The target was the C-type lectin domain of rat C-type lectin domain family 2 member D5: VGNKCFYFNEIPSNWTLSQTLCKEQGAELARFDTEEELNFLRRYKGSSGYWFGLHRESSAHPWKWTDNTEYNNSVSIGGDEKHGFLSDNGFSSGRGYIVRKSICRKPNSY

The starting antibody Fv, numbered sequentially along each chain, was: VH: QVQLQESGPGLVKPSETLSLTCTVSGYSIASLSYWNWIRQPFGKGLEWMGYILTKSITEFNPSLKNRVTISRDTSKNQFSLKLSSVTAADTAVYYCARMNRGSQDNYWGQGTTVTVSS VL: DIQMTQSPSSLSASVGDRVTITCRASQDLEKYLNWYQQKPGKAPKLLIYYTNKLVSGVPSRFSGSGSGTDYTFTISSLQPEDIATYFCQQYATQLLTFGGGTKLEIK

Computed backbone of the complex, before any changes:
Amino acid sequence: VGNKCFYFNEIPSNWTLSQTLCKEQGAELARFDTEEELNFLRRYKGSSGYWFGLHRESSAHPWKWTDNTEYNNSVSIGGDEKHGFLSDNGFSSGRGYIVRKSICRKPNSY
Amino acid sequence: QVQLQESGPGLVKPSETLSLTCTVSGYSIASLSYWNWIRQPFGKGLEWMGYILTKSITEFNPSLKNRVTISRDTSKNQFSLKLSSVTAADTAVYYCARMNRGSQDNYWGQGTTVTVSS
Amino acid sequence: DIQMTQSPSSLSASVGDRVTITCRASQDLEKYLNWYQQKPGKAPKLLIYYTNKLVSGVPSRFSGSGSGTDYTFTISSLQPEDIATYFCQQYATQLLTFGGGTKLEIK
Repeated sequence: VGNKCFYFNEIPSNWTLSQTLCKEQGAELARFDTEEELNFLRRYKGSSGYWFGLHRESSAHPWKWTDNTEYNNSVSIGGDEKHGFLSDNGFSSGRGYIVRKSICRKPNSY
Repeated sequence: QVQLQESGPGLVKPSETLSLTCTVSGYSIASLSYWNWIRQPFGKGLEWMGYILTKSITEFNPSLKNRVTISRDTSKNQFSLKLSSVTAADTAVYYCARMNRGSQDNYWGQGTTVTVSS
Repeated sequence: DIQMTQSPSSLSASVGDRVTITCRASQDLEKYLNWYQQKPGKAPKLLIYYTNKLVSGVPSRFSGSGSGTDYTFTISSLQPEDIATYFCQQYATQLLTFGGGTKLEIK
């Protein structure tokens, strides 16, 4: 899709397995670099939540992408949990053991 | 229309390996989906045994961990269960099932009875 | 893994009665809970998914409710064809867990 390769996994998995499934396709759990990317993905998203590539060690620690670079907090993340998912309300945090659909992105898409 | 059918021997001797196959029609098992084995001893509840999700991604009930293997053969559209070192406690009806999480799509085979007896 | 405690294990009721079955989970399921009906000699049949969503074709006398760790299945007016064993099943995690089952009989 354009110069960016996002893959939707409609089969729910926990956060860690979702990252493994992304890697099997040569991808990672998604990071979102622009509002345009986020708006594009909302067009395909249903009412359920989708894991994406944010995680943290605790609610007291900074959010990091799957490559361990720090998230700049450009979009606020609701809740006190350790793993990021895309909800109807924007970015939310969830318990990593919960199965959710997921969004993958190829590294170096631009 | 998705259909699942279990096949395999109905009688297995103690200490041997129980081996069952689920044949799937109306849907490709190569598509990403949870392909499960569930068993039910006579007069008892349902016990989830495990799933296969991809050729290399499986998960098993911890209570069965060292005895269960699940594999698939996409060319035959089948997935299979092996349960090693069986005892009389493994006598049960065995079901295969496609169980999509978060939807009403839920497909079970009719079940096959396996008896472990000398 | 998540433990599921289903009660009662057996239940006897009259036609027309309201029947209630409960499941308690050891961890928050976020409503990812199914209810199944199993008649003798048959595979389980999914009746309710996501706590309270009826599968197409399931009679409206069946319902579900709950959140967190506590979930309830209700038959509002028991019918003779509802004789079966009922199971809850969590699907919140990678490991699936069934409740122990409730054998429902008509007295």

All structures and binding effects were computed rather than measured, and may be mistaken.

The first mutant, light Asp28Phe + Tyr32Ala, was superior to the starting design by the score and became the reference. In CDR-L1, Phe28 kept the aspartate's packing against target Arg95 and its backbone hydrogen bond to target Tyr97. Both Asp28 and light Glu30 had formed salt bridges with Arg95, and these disappeared, as did the contact of position 32 with target Ile98. An aromatic ring lying against arginine may have compensated, but neither swap was tested alone.

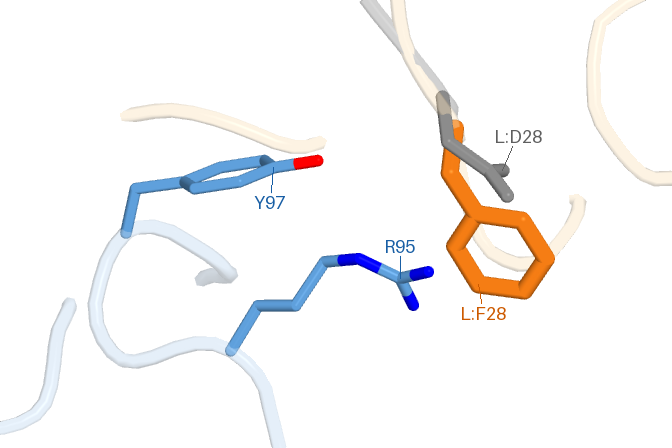
Light Asp28Phe beside target Arg95 and Tyr97, with the old side chain gray, the new one orange and the target's residues blue. Dashes in these pictures mark polar contacts in a single prediction; the text follows the consensus of the predictions, so the two can differ.

With light Thr93Glu, the modelled interface improved, and this mutant became the reference. The CDR-L3 threonine had packed against target Tyr97, whereas the glutamate only grazed Tyr97 and Val99. Its negative charge may have suited this arginine-bearing target loop, but the contacts did not explain the gain.

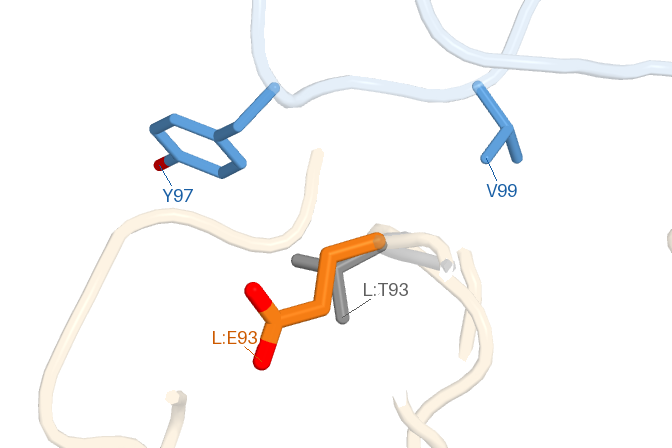
Light Thr93Glu with target Tyr97 and Val99.

Heavy Ser56Glu + light Phe28Ile left the score essentially unchanged and was not retained. The CDR-H2 serine had brushed target Glu24, while the glutamate made no lasting contact. Ile28 preserved the packing on target Arg95 and the backbone bond to Tyr97, and light Glu30 recovered its salt bridge to Arg95. An aliphatic residue therefore seemed tolerable at light 28.

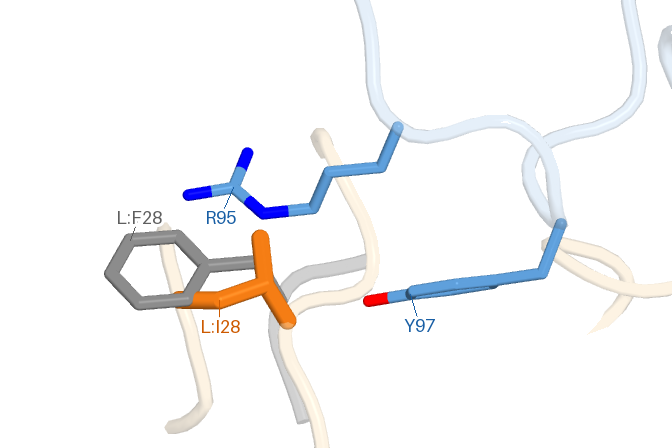
Light Phe28Ile with target Arg95 and Tyr97.

Heavy Ile57Phe + Arg101Lys was predicted to bind worse than the reference. Phe57 rested on target Leu17, as the isoleucine had. In CDR-H3, Lys101 kept the arginine's contact with target Pro12 and also reached Val99, while heavy Tyr34 gained a hydrogen bond to target Ser13. These added contacts gave no clue to the decline.

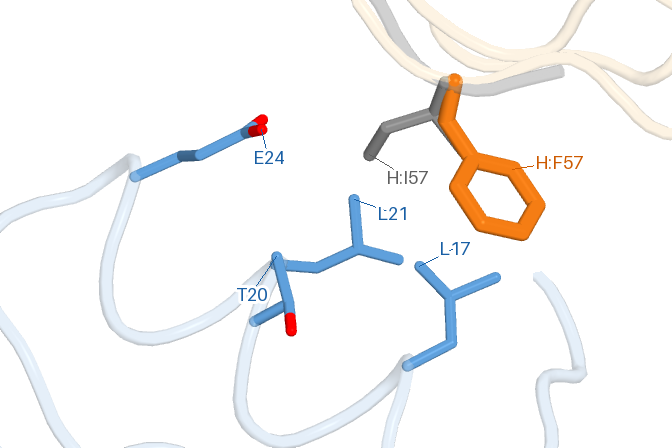
Heavy Ile57Phe with target Leu17, Thr20, Leu21 and Glu24.

The single swap heavy Arg101His was likewise inferior by the score. Histidine packed against target Pro12 and Val99, so the site remained occupied. Because nothing else had been swapped, the result suggested that some property of arginine mattered, perhaps its reach or its broad, charged guanidinium group.

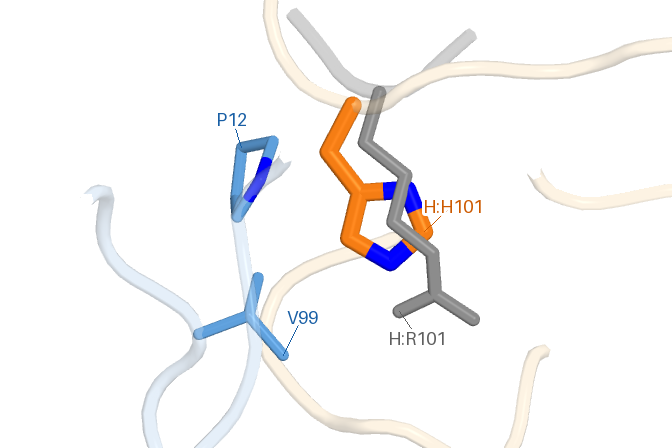
Heavy Arg101His with target Pro12 and Val99.

On introducing heavy Thr54Ile, the modelled interface deteriorated. This CDR-H2 threonine had lightly touched Leu21 and Glu24 on the target helix. Isoleucine held no stable contact, and light Gln94 lost its packing on target Ser13. A small polar residue may have fitted better at this margin, next to a carboxylate.

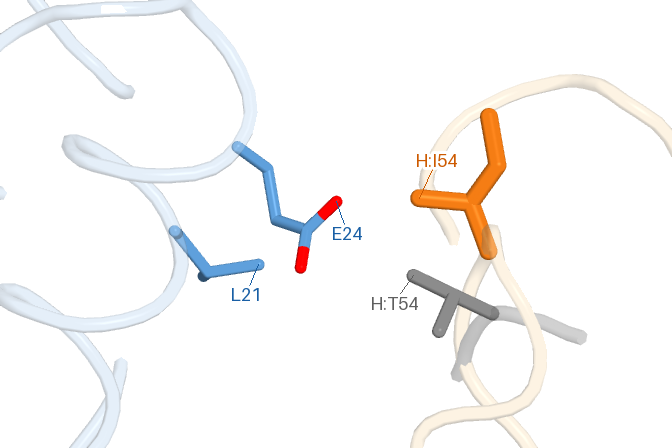
Heavy Thr54Ile with target Leu21 and Glu24.

Heavy Leu32Asn + Arg101Ser was predicted to bind far worse. Asn32, in CDR-H1, still met target Ile11, and Ser101 still met Pro12, but light Gln94 again lost its packing on target Ser13. Both swaps probably covered the nonpolar Ile11–Pro12 patch less well, although their shares of the loss could not be separated.

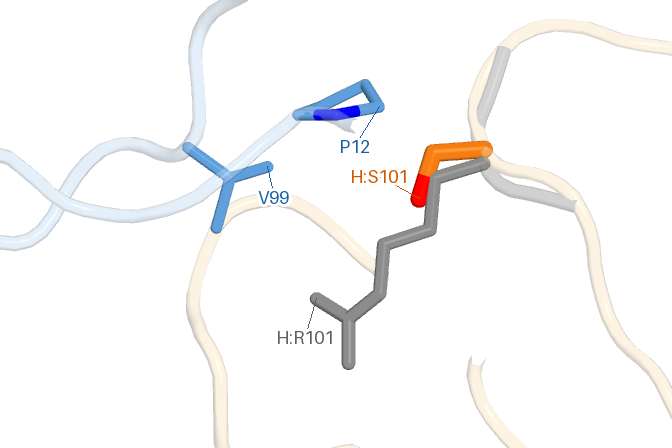
Heavy Arg101Ser with target Pro12 and Val99.

Light Ala32Arg + Tyr91Asp proved superior by the score and was carried forward as the reference. Where alanine had made no lasting contact, Arg32 packed against target Ile98 and hydrogen-bonded to the backbone of Val99, despite lying near the positive charge of target Arg100. Asp91, in CDR-L3, only skimmed Val99, as the tyrosine had. The new contacts made arginine a plausible source of the gain, but the aspartate may also have contributed, perhaps by balancing its charge.

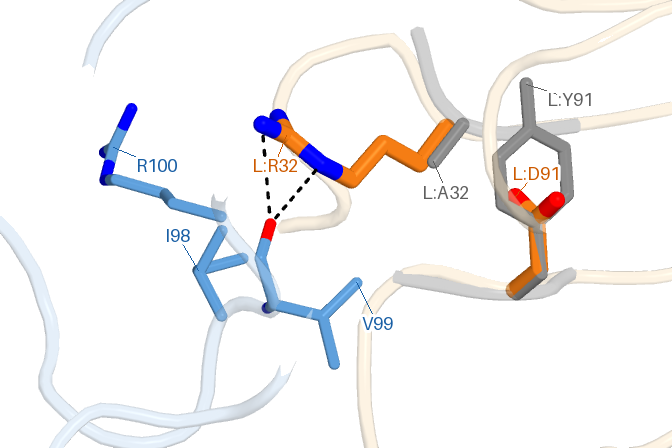
Light Ala32Arg + Tyr91Asp with target Ile98, Val99 and Arg100.

Heavy Ile57Phe, now tested alone, made no appreciable difference to the score and was set aside. The ring took over the packing on target Leu17, while heavy Leu53 lost contact with target Leu21. This neutrality pointed to Arg101Lys as the likelier liability in the earlier pair, although the reference had since changed.

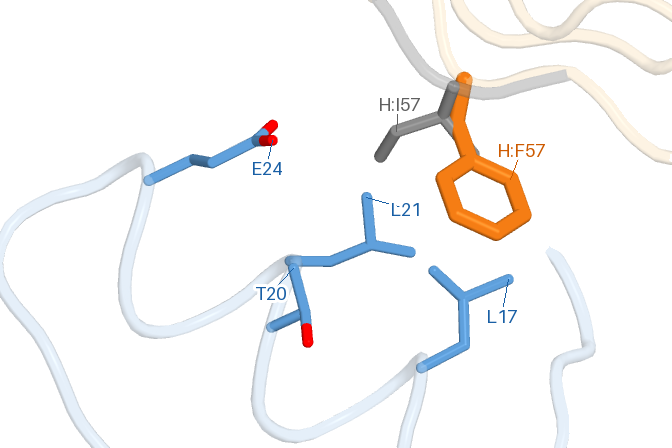
Heavy Ile57Phe with target Leu17, Thr20, Leu21 and Glu24.

With heavy Leu53Tyr + light Ala92Ile, the modelled interface deteriorated sharply. Tyr53 stayed on target Leu21, and Ile92 kept the backbone-to-backbone hydrogen bond with target Val99 while adding contact with Ile98. Elsewhere, heavy Tyr34 bonded to target Ser13, heavy Asn100 met Ile11 and light Gln94 met Val99. However, heavy Leu32 lost target Ile11, and light Phe28 lost both Arg95 and Tyr97. Such scattered changes suggested that the extra bulk at one or both sites had shifted the whole antibody.

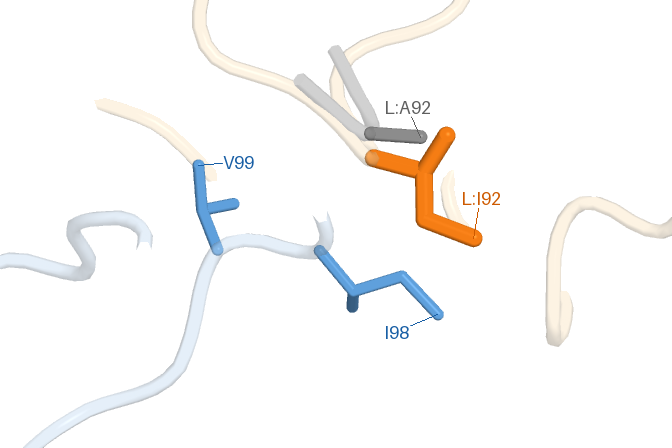
Light Ala92Ile with target Ile98 and Val99.

Light Phe28Ala + Glu93Ser was inferior to the reference by the score. Ala28 retained the backbone bond to target Tyr97 but no longer packed against Arg95, and Ser93 touched Tyr97 and Val99 as faintly as the glutamate had. New contacts of heavy Ser56 with target Glu24, heavy Ile57 with Leu21 and light Ile2 with Tyr97 did not compensate. Either the lost packing or the lost charge could have been responsible.

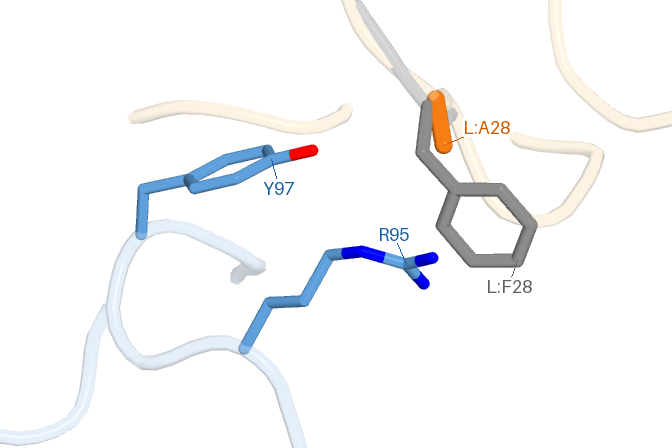
Light Phe28Ala with target Arg95 and Tyr97.

Light Asp91Leu + Ala92Trp was predicted to bind far worse. Asp91 had lain at the edge of target Val99, and Ala92 had bonded to its backbone. The mutant could not be placed reliably on the target, so its contacts were unknown. Tryptophan may have crowded this close backbone approach, and leucine removed a charge that might have offset light Arg32.

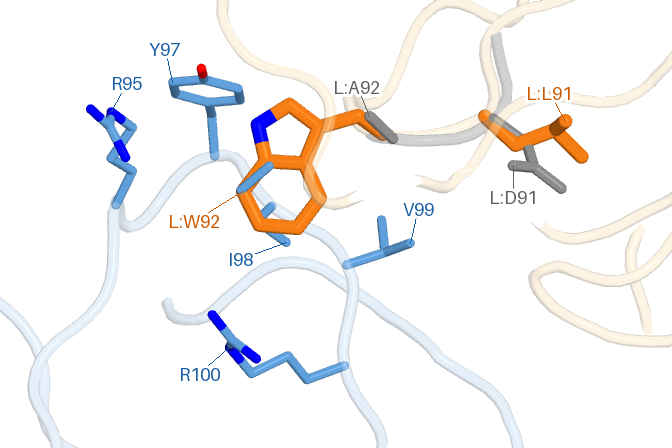
Light Asp91Leu + Ala92Trp, overlaid on the reference pose, with target Arg95, Tyr97, Ile98, Val99 and Arg100.

Heavy Leu32Ile + Ile57Tyr was about level with the reference by the score and was not adopted. Ile32 maintained the packing on target Ile11, and Tyr57 that on Leu17. As with Phe57, heavy Leu53 lost contact with target Leu21. Both swapped positions appeared to accept other sizeable, largely nonpolar side chains without benefit.

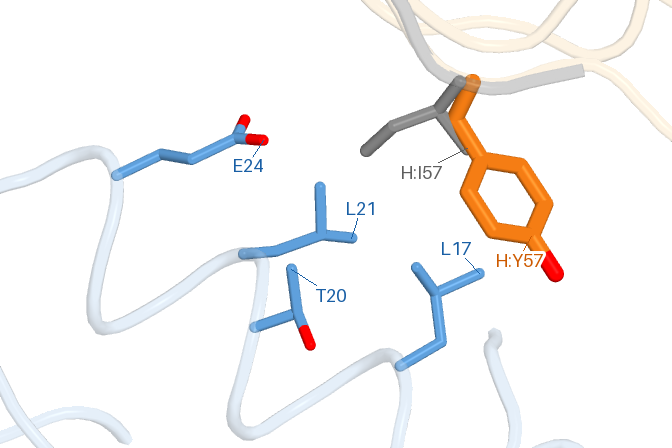
Heavy Ile57Tyr with target Leu17, Thr20, Leu21 and Glu24.

For heavy Arg101Phe + light Gln27Ile, the modelled interface deteriorated. Phe101 packed against target Pro12 and Val99, as arginine did in this reference. Ile27 turned a glancing CDR-L1 contact with target Tyr97 into firmer packing, while light Glu93 settled against Tyr97 and light Gln94 against Val99. The contacts did not account for the decline, which nevertheless matched the other mutants lacking heavy Arg101.

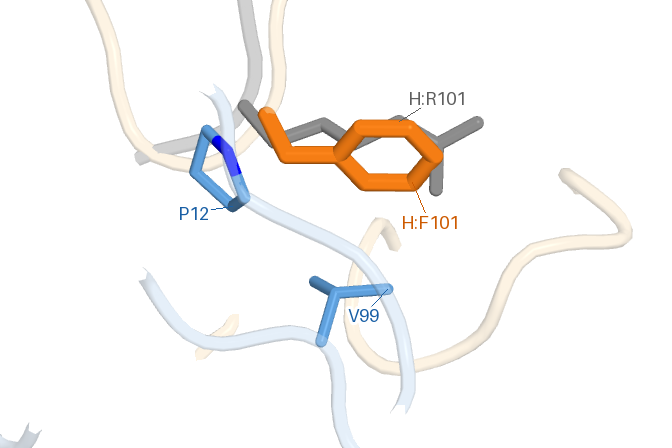
Heavy Arg101Phe with target Pro12 and Val99.

Heavy Thr54Met + light Phe28Asp was predicted to bind worse. Methionine, like threonine, only grazed target Leu21 and Glu24. Asp28 kept the packing on target Arg95 and the backbone bond to Tyr97, and both it and light Glu30 regained salt bridges with Arg95. Heavy Tyr34 also bonded to target Ser13. Exposed salt bridges must compete with water and may have been worth less than the ring, although the swap at heavy 54 could equally have caused the loss.

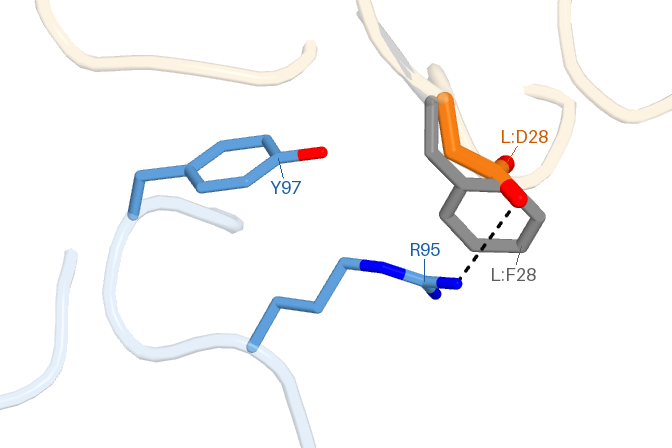
Light Phe28Asp with target Arg95 and Tyr97.

The best design overall thus carried light Asp28Phe + Tyr32Arg + Tyr91Asp + Thr93Glu, with the heavy chain unchanged. It was far superior to the starting design by the score, and its interface was modelled with confidence.

Its sequence was: VH: QVQLQESGPGLVKPSETLSLTCTVSGYSIASLSYWNWIRQPFGKGLEWMGYILTKSITEFNPSLKNRVTISRDTSKNQFSLKLSSVTAADTAVYYCARMNRGSQDNYWGQGTTVTVSS VL: DIQMTQSPSSLSASVGDRVTITCRASQFLEKRLNWYQQKPGKAPKLLIYYTNKLVSGVPSRFSGSGSGTDYTFTISSLQPEDIATYFCQQDAEQLLTFGGGTKLEIK

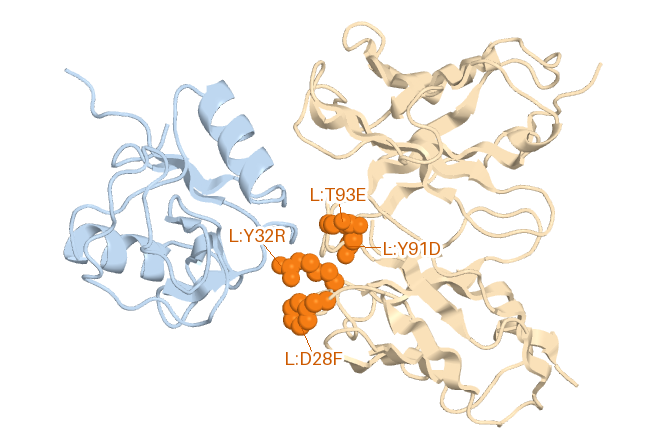
The final complex, with the target pale blue, the binder pale orange and the side chains that differ from the start as orange spheres.

Against the target loop from Arg95 to Arg100, the predictions favored a sizeable nonpolar residue at light 28 to pack on Arg95, with its backbone bonded to Tyr97. They favored light Arg32, introduced together with Asp91, against target Ile98 and the Val99 backbone, and glutamate over threonine at light 93. Light Glu30 packed on target Ile98 and paired with Arg100, and light Ala92 bonded to the Val99 backbone.

On the target's Ile11–Asn14 loop, the favored design placed leucine at heavy 32 against Ile11, with isoleucine apparently equivalent, and heavy Arg101 against Pro12 and nearby Val99. Heavy Tyr34 and light Gln94 added packing and hydrogen bonds to the target backbone at Pro12 and Asn14, respectively. The target helix was met by heavy Leu53 at Leu21 and by an isoleucine or aromatic residue at heavy 57 against Leu17.

The predictions disfavored replacing heavy Arg101, making heavy Thr54 larger and more hydrophobic, and adding bulk at light 92 or heavy 53, although much of this evidence came from paired swaps. Additional contacts or salt bridges did not by themselves ensure better predicted binding.